# Designing a minibinder for DNA polymerase-3 subunit gamma/tau

The target is DNA polymerase-3 subunit gamma/tau from Weeksellaceae, possibly a single domain of it.

Target sequence: MKQEIESASQELPAQHFSDTDLQNEWAVFLSELKTEDVVIFSAIQNFRLGKKDEETVEVLYPSEAARSEFEKVQNRFFNHFKTKVNNQKVKTEFRMEAALRKEVVTTRKKFEKFAEINPLLKDLHELMQFDLS

Starting minibinder: SPRIAAARPFYGRALATLKYIYLSIYAYIDDLAAALAAAGRDSDEVKAEIDDMKLQNFELYAELKKQIKEKEKKKIEELENQ

Co-folded model of the target and the binder:
Amino acid sequence: MKQEIESASQELPAQHFSDTDLQNEWAVFLSELKTEDVVIFSAIQNFRLGKKDEETVEVLYPSEAARSEFEKVQNRFFNHFKTKVNNQKVKTEFRMEAALRKEVVTTRKKFEKFAEINPLLKDLHELMQFDLS
Amino acid sequence: SPRIAAARPFYGRALATLKYIYLSIYAYIDDLAAALAAAGRDSDEVKAEIDDMKLQNFELYAELKKQIKEKEKKKIEELENQ
Repeated sequence: MKQEIESASQELPAQHFSDTDLQNEWAVFLSELKTEDVVIFSAIQNFRLGKKDEETVEVLYPSEAARSEFEKVQNRFFNHFKTKVNNQKVKTEFRMEAALRKEVVTTRKKFEKFAEINPLLKDLHELMQFDLS
Repeated sequence: SPRIAAARPFYGRALATLKYIYLSIYAYIDDLAAALAAAGRDSDEVKAEIDDMKLQNFELYAELKKQIKEKEKKKIEELENQ
């Protein structure tokens, strides 16, 4: 009795990945960014990634400006991650999460606080005439 | 135009100065966090405040960078209309 030869149909791989896999690769990615681009690193270092289901990674972020920086490098991370865990069906869902920040402060308050740390900020303001309102 | 060519380095220097200030403040916050950890004063609340300072530093940087780029765009448009 012959077994039927299953008709070959190539599907994208979708192997299981753990939340631990995700956290490990995120940590490696952040460590690489810290040496390559401190600005992007600092924008995204407090993002929280989590496995939502077998095909979904959720990304929690604190502000739209920070998310805009992540968009510059997100394909690098996710293309690497999907290849590493052999799951090409992974999709990303973004959600702003206010709990990732302690308080919202005005641009003027941020400026005044950080100008005490580095007074050159005041010199730049005199030159550029920023709108701090 | 020679005036347009002169304006671009001015705004480029302003952006470089802003990035330098940003990195200086980032290093200060990192040094503060390390000092607090070395002193055993890095509770979860303190870590959250450090993270919030880093976010605020980035947010100020992003806003001021946007303003410099907007001023550059307006200046170039002014010069093109002369």

Every structure here, and every gain, loss or tie, is computed rather than measured.

## Step 1: K19H

The template, meaning the best binder so far, is initially the starting design. Its K19, in helix 1, grazes target V39. What does histidine do here?

Result: Predicted binding is stronger, and K19H joins the template. H19 also only grazes V39, so the contacts do not explain the gain.

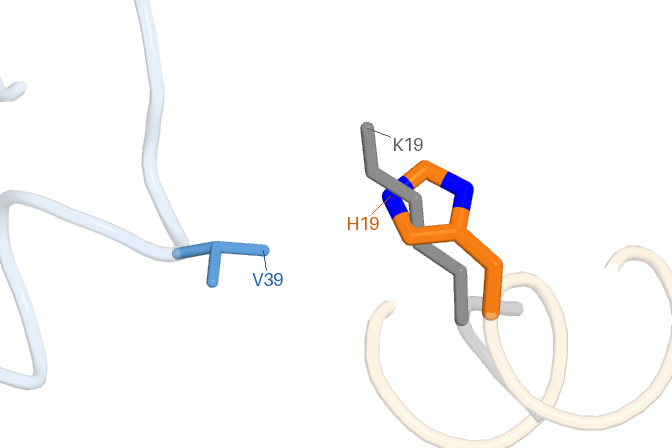
K19H beside target V39, with the old side chain gray, the new one orange and target residues blue. Throughout, dashed lines are the polar contacts of just the one model drawn; some don't hold up in repeat predictions, and the text doesn't count them.

## Step 2: D51E and Q56D

In helix 2, D51 brushes target Q45 and N46. Q56 packs against target V105, K110 and F114 and hydrogen-bonds to K113. How do these mutations fare together?

Result: The modelled interface deteriorates, so the template stays. E51 rests against Q45, while D56 forms salt bridges with R101 and K113 but loses V105. Burying a charge beside F114 may cost more than the bridges repay, though neither mutation is isolated.

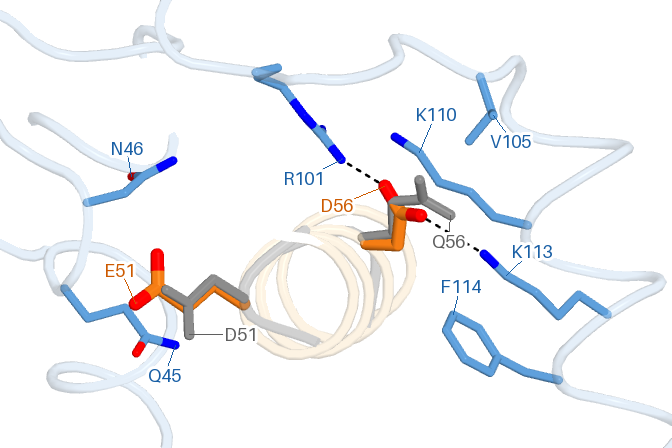
D51E and Q56D with target Q45, N46, R101, V105, K110, K113 and F114.

## Step 3: I68L

Binder I68 lies against target M128 and F130. Does its isomer, leucine, behave differently?

Result: Predicted binding is about the same, and I68 stays. Leucine reaches both partners, suggesting that either hydrophobic shape fits.

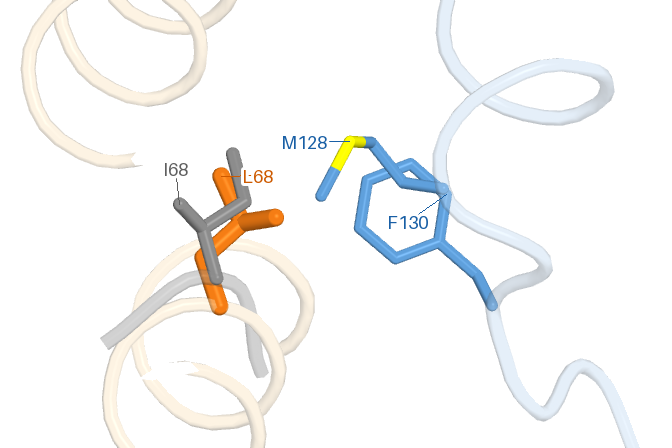
I68L with target M128 and F130.

## Step 4: I25K and L60M

Binder I25 contacts target F114 and N118, and L60 contacts target K110, F111 and F114. What happens with lysine and methionine?

Result: The variant is expected to be a much weaker binder and is dropped. K25 meets F114 and I117, M60 adds T107, and binder Q56 loses its hydrogen bond to K113. Charge on a hydrophobic patch is a plausible cause, but methionine may contribute.

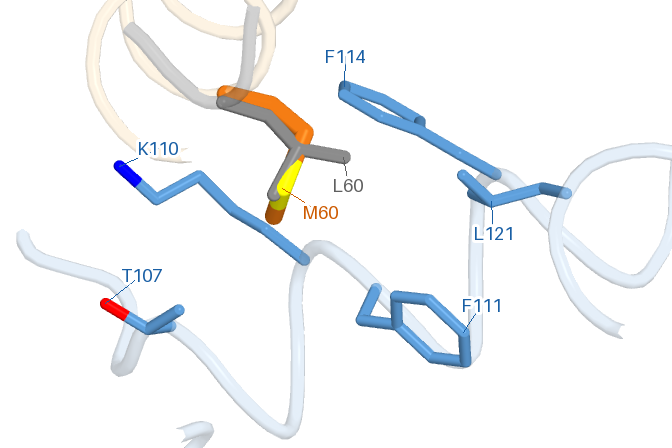
L60M with target T107, K110, F111, F114 and L121.

## Step 5: S24D

Binder S24 hydrogen-bonds to target N118. What is the effect of aspartate?

Result: The predicted effect is neutral, and S24 stays. Aspartate preserves the hydrogen bond, apparently doing the same job.

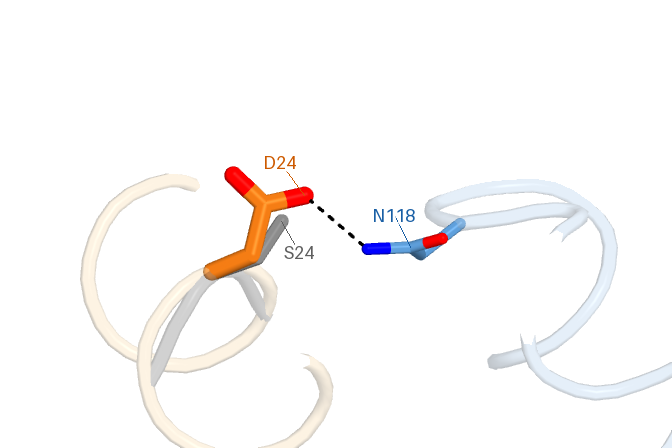
S24D with target N118.

## Step 6: F10M

Binder F10 sits on target L127 and M128. How does flexible methionine compare?

Result: Predicted binding hardly changes, so the template keeps F10. M10 only skims L127, while binder A14 regains contact with M128. The ring seems dispensable.

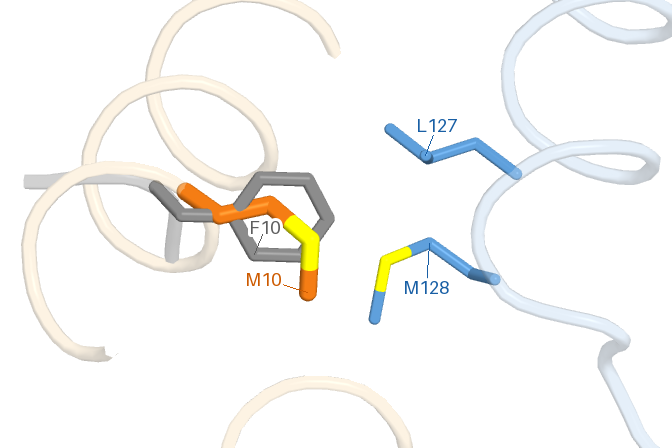
F10M with target L127 and M128.

## Step 7: E45Q

Binder E45 forms a salt bridge with target K102. What follows from removing its charge?

Result: The modelled interface holds steady, and E45 stays. Glutamine scarcely reaches K102, but binder E49 and D52 still engage it, perhaps making this bridge redundant.

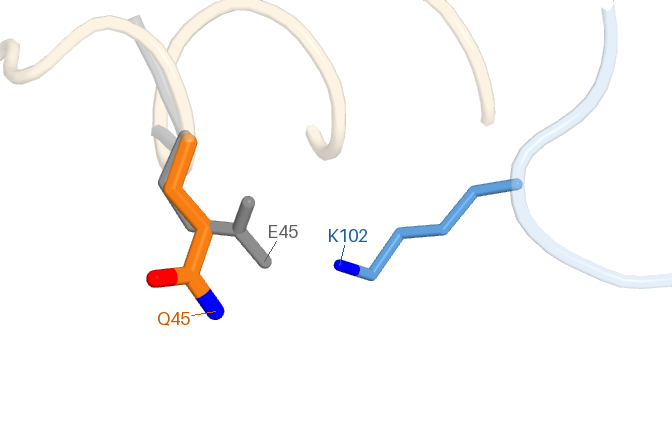
E45Q with target K102.

## Step 8: Y26L

Binder Y26 leans on target V38. What does a smaller, nonaromatic side chain change?

Result: The variant is expected to bind about equally well and is not adopted. Leucine also covers V38, which may be all this position requires.

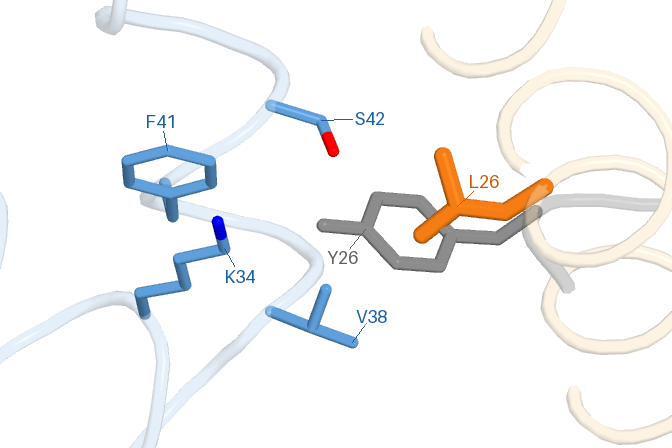
Y26L with target K34, V38, F41 and S42.

## Step 9: Q67N

Binder Q67 touches target F130 and D131, hydrogen-bonding to the latter's backbone. Does shortening it matter?

Result: Predicted binding is essentially unchanged, and Q67 stays. Asparagine retains only F130, so the bond to D131 probably contributes little.

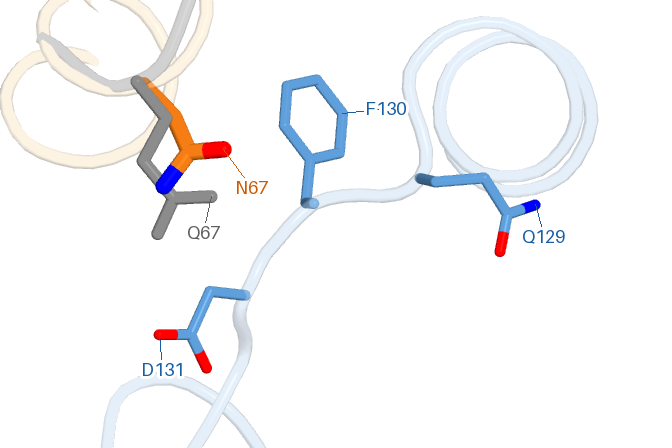
Q67N with target Q129, F130 and D131.

## Step 10: L60P and L64V

Binder L60 packs against target K110, F111 and F114, and L64 against target F130. How do proline and valine compare?

Result: The predicted effect is strongly negative, and both are discarded. No reliable bound arrangement emerges, so new contacts cannot be read. Proline lacks the backbone NH that a helix uses, and valine is shorter and less helix-friendly than leucine. Either could undermine helix 2.

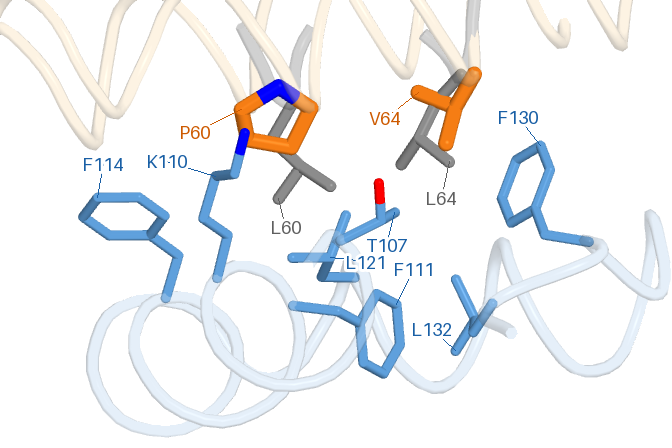
L60P and L64V laid onto the earlier design's pose, with target T107, K110, F111, F114, L121, F130 and L132.

## Step 11: N57I

Binder N57 rests against target F114. What happens when it becomes hydrophobic?

Result: Predicted binding is weaker, so N57 stays. Isoleucine still touches F114, but binder L55 loses contact with target R101. The branched side chain may nudge the helix, although the contacts give no firm explanation.

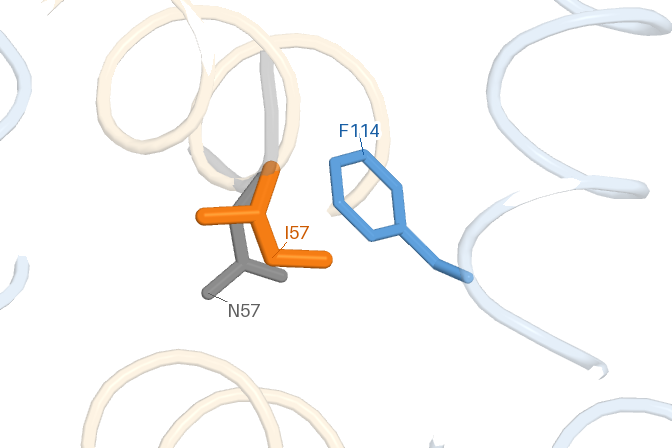
N57I with target F114.

## Step 12: K71S

Binder K71 lies along target M128 and hydrogen-bonds to the backbone of Q129. How does little serine fare?

Result: The modelled interface is about as good as before, and K71 stays. Serine loses the bond and only brushes M128, suggesting that these peripheral contacts are optional.

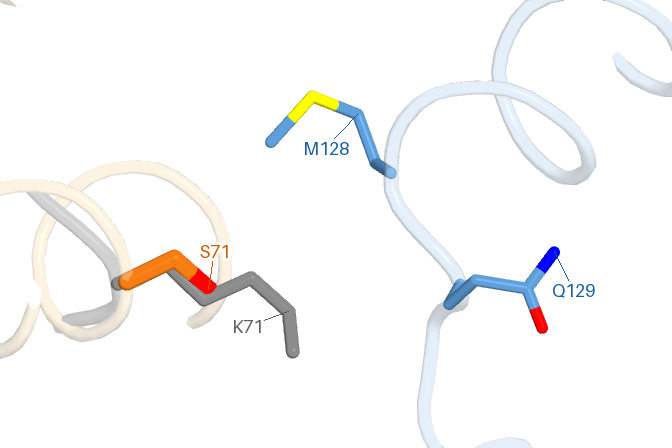
K71S with target M128 and Q129.

## Step 13: L18D

Binder L18 packs against target L124. What does an acid do here?

Result: The predicted effect is negligible, and the template keeps L18. Aspartate hardly touches L124, while binder A14 and L60 pick up target M128 and L121, respectively. Those contacts may compensate, or the charge may remain in water.

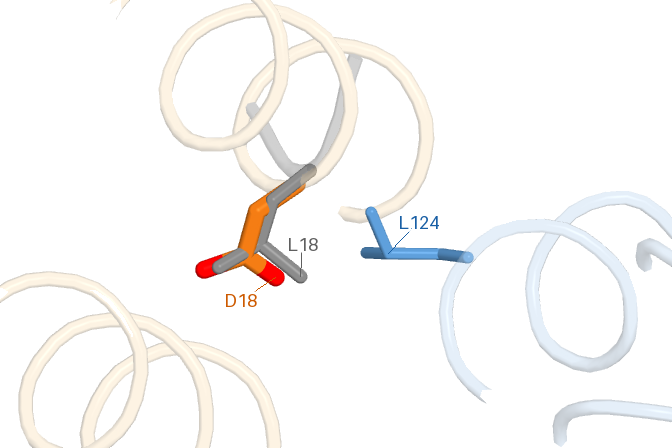
L18D with target L124.

## Step 14: K54R and K65R

Binder K54 sits near the similarly charged target K34, and K65 has no consistent partner. What if both become arginine?

Result: The modelled interface improves, and both mutations enter the template. R54 grazes target S42 and Q45, while R65 still lacks a stable contact. Binder A14, A48 and F58 gain contacts with target M128, K102 and S42, respectively. The helices may seat better, but neither arginine can be credited alone.

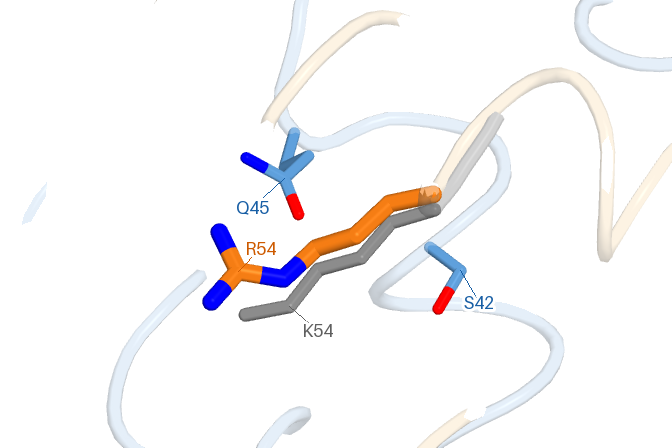
K54R with target S42 and Q45.

## Step 15: Y22F

Binder Y22 packs against target V38 and V39 and hydrogen-bonds to S42 and the V38 backbone. What does deleting its hydroxyl do?

Result: The variant is expected to be a stronger binder and becomes the template. F22 nestles against V38, V39 and S42. Binder D30 gains a salt bridge with target K34, and R54 a hydrogen bond to target Q45. The hydroxyl's bonds may not have repaid the cost of taking it out of water.

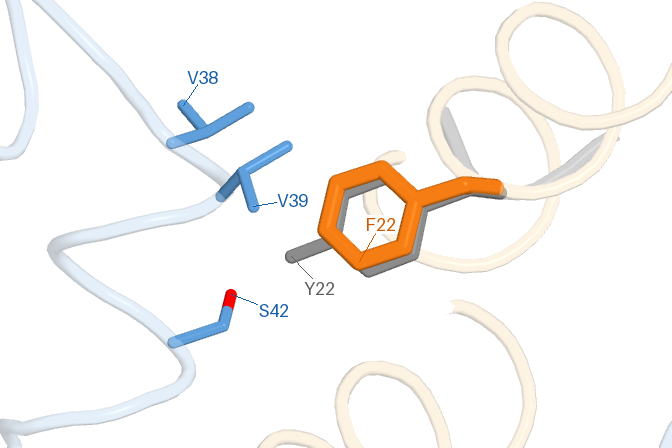
Y22F with target V38, V39 and S42.

## Step 16: E59F

Binder E59 forms salt bridges with target R101 and K110. How does an aromatic ring compare?

Result: Predicted binding is weaker, so E59 stays. Phenylalanine contacts P62, S63, R101 and K110 but cannot pair with their charges. This basic patch apparently prefers an acid to broader packing.

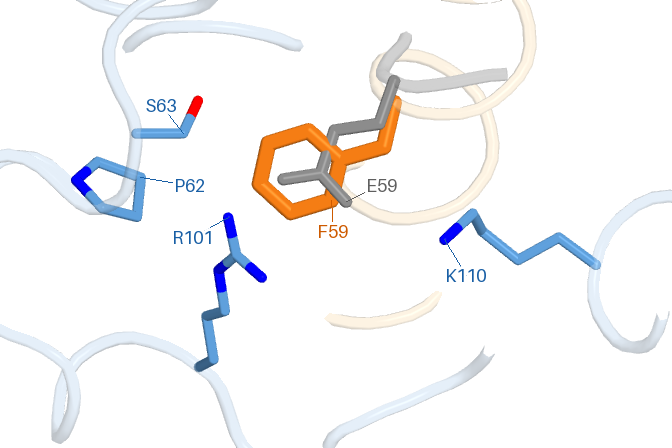
E59F with target P62, S63, R101 and K110.

## Step 17: I25K

In the current template, I25 packs against target F114. What does lysine do on its own?

Result: The predicted effect is negative, and I25 stays. K25 touches F114 and I117, but binder S24 loses its hydrogen bond to target N118. As in step 4, an unpaired charge seems ill suited to this hydrophobic surface. The drop is smaller here, though the template also differs.

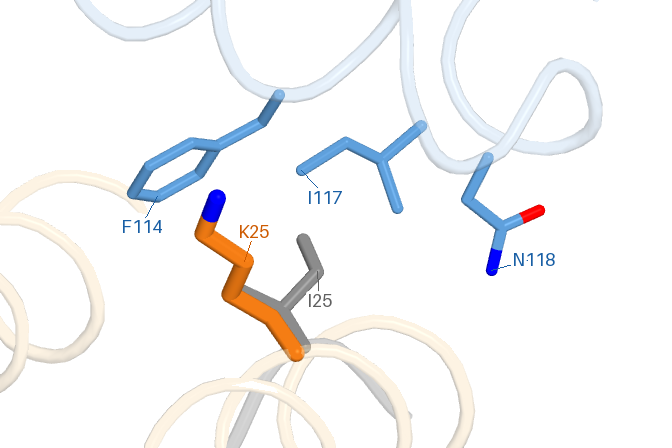
I25K with target F114, I117 and N118.

## Step 18: F58Y and E59Q

Binder F58 nests among target V39, S42, A43, A65, A66 and E69, while E59 pairs with target R101 and K110. What comes of adding a hydroxyl and removing a charge?

Result: The modelled interface deteriorates sharply, and neither mutation is kept. Y58 retains only S42 and A43. Q59 trades the salt bridges for hydrogen bonds to K110 and the R101 backbone. The hydroxyl may not fit the pocket, and losing the acid echoes step 16, but their shares cannot be separated.

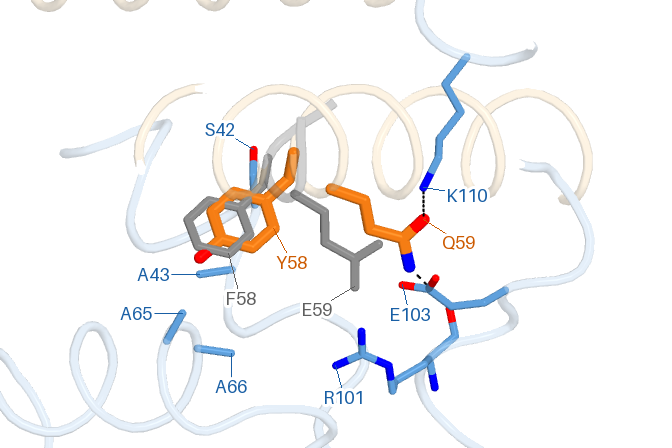
F58Y and E59Q with target S42, A43, A65, A66, R101, E103 and K110.

## The final design

The best design overall comes from step 15 and carries K19H, Y22F, K54R and K65R. Its predicted binding is far stronger than the starting design's, and its interface is modelled with confidence. In this model, R65 forms a salt bridge with target E69.

Final sequence: SPRIAAARPFYGRALATLHYIFLSIYAYIDDLAAALAAAGRDSDEVKAEIDDMRLQNFELYAELRKQIKEKEKKKIEELENQ

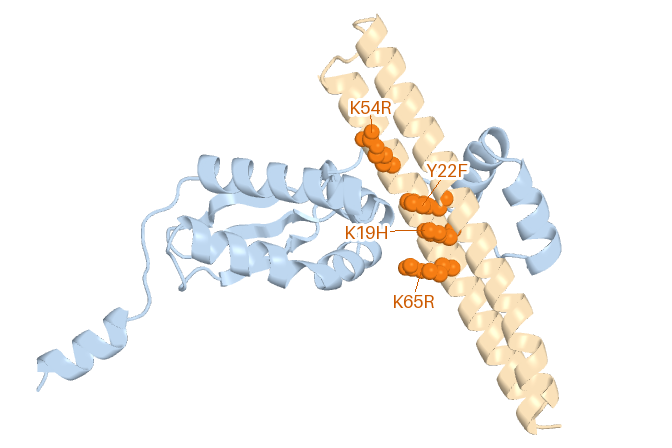
The final complex, with the target pale blue, the binder pale orange and side chains that differ from the start as orange spheres.

## What this target wants

The predictions favor intact helices presenting hydrophobic side chains: F22 on target V38 and V39, F58 in the pocket by target A43, A65 and A66, and I25 and L60 around target F114. Binder I21, never varied, covers target L120, L121 and L124, while L64 and I68 cover target F130.

Among polar positions, the predictions favor an acid at binder 59 facing target R101 and K110, and asparagine over isoleucine at 57. They also favor H19 and the R54/R65 pair, for less clear reasons. Binder positions 10, 18, 24, 26, 45, 67, 68 and 71 each tolerate the one substitution tried.

The models argue against lysine at 25, a hydroxyl on the ring at 22 and losing the charge at 59. Proline at 60, tyrosine at 58 and aspartate at 56 also look best avoided, although each is tested only alongside another mutation.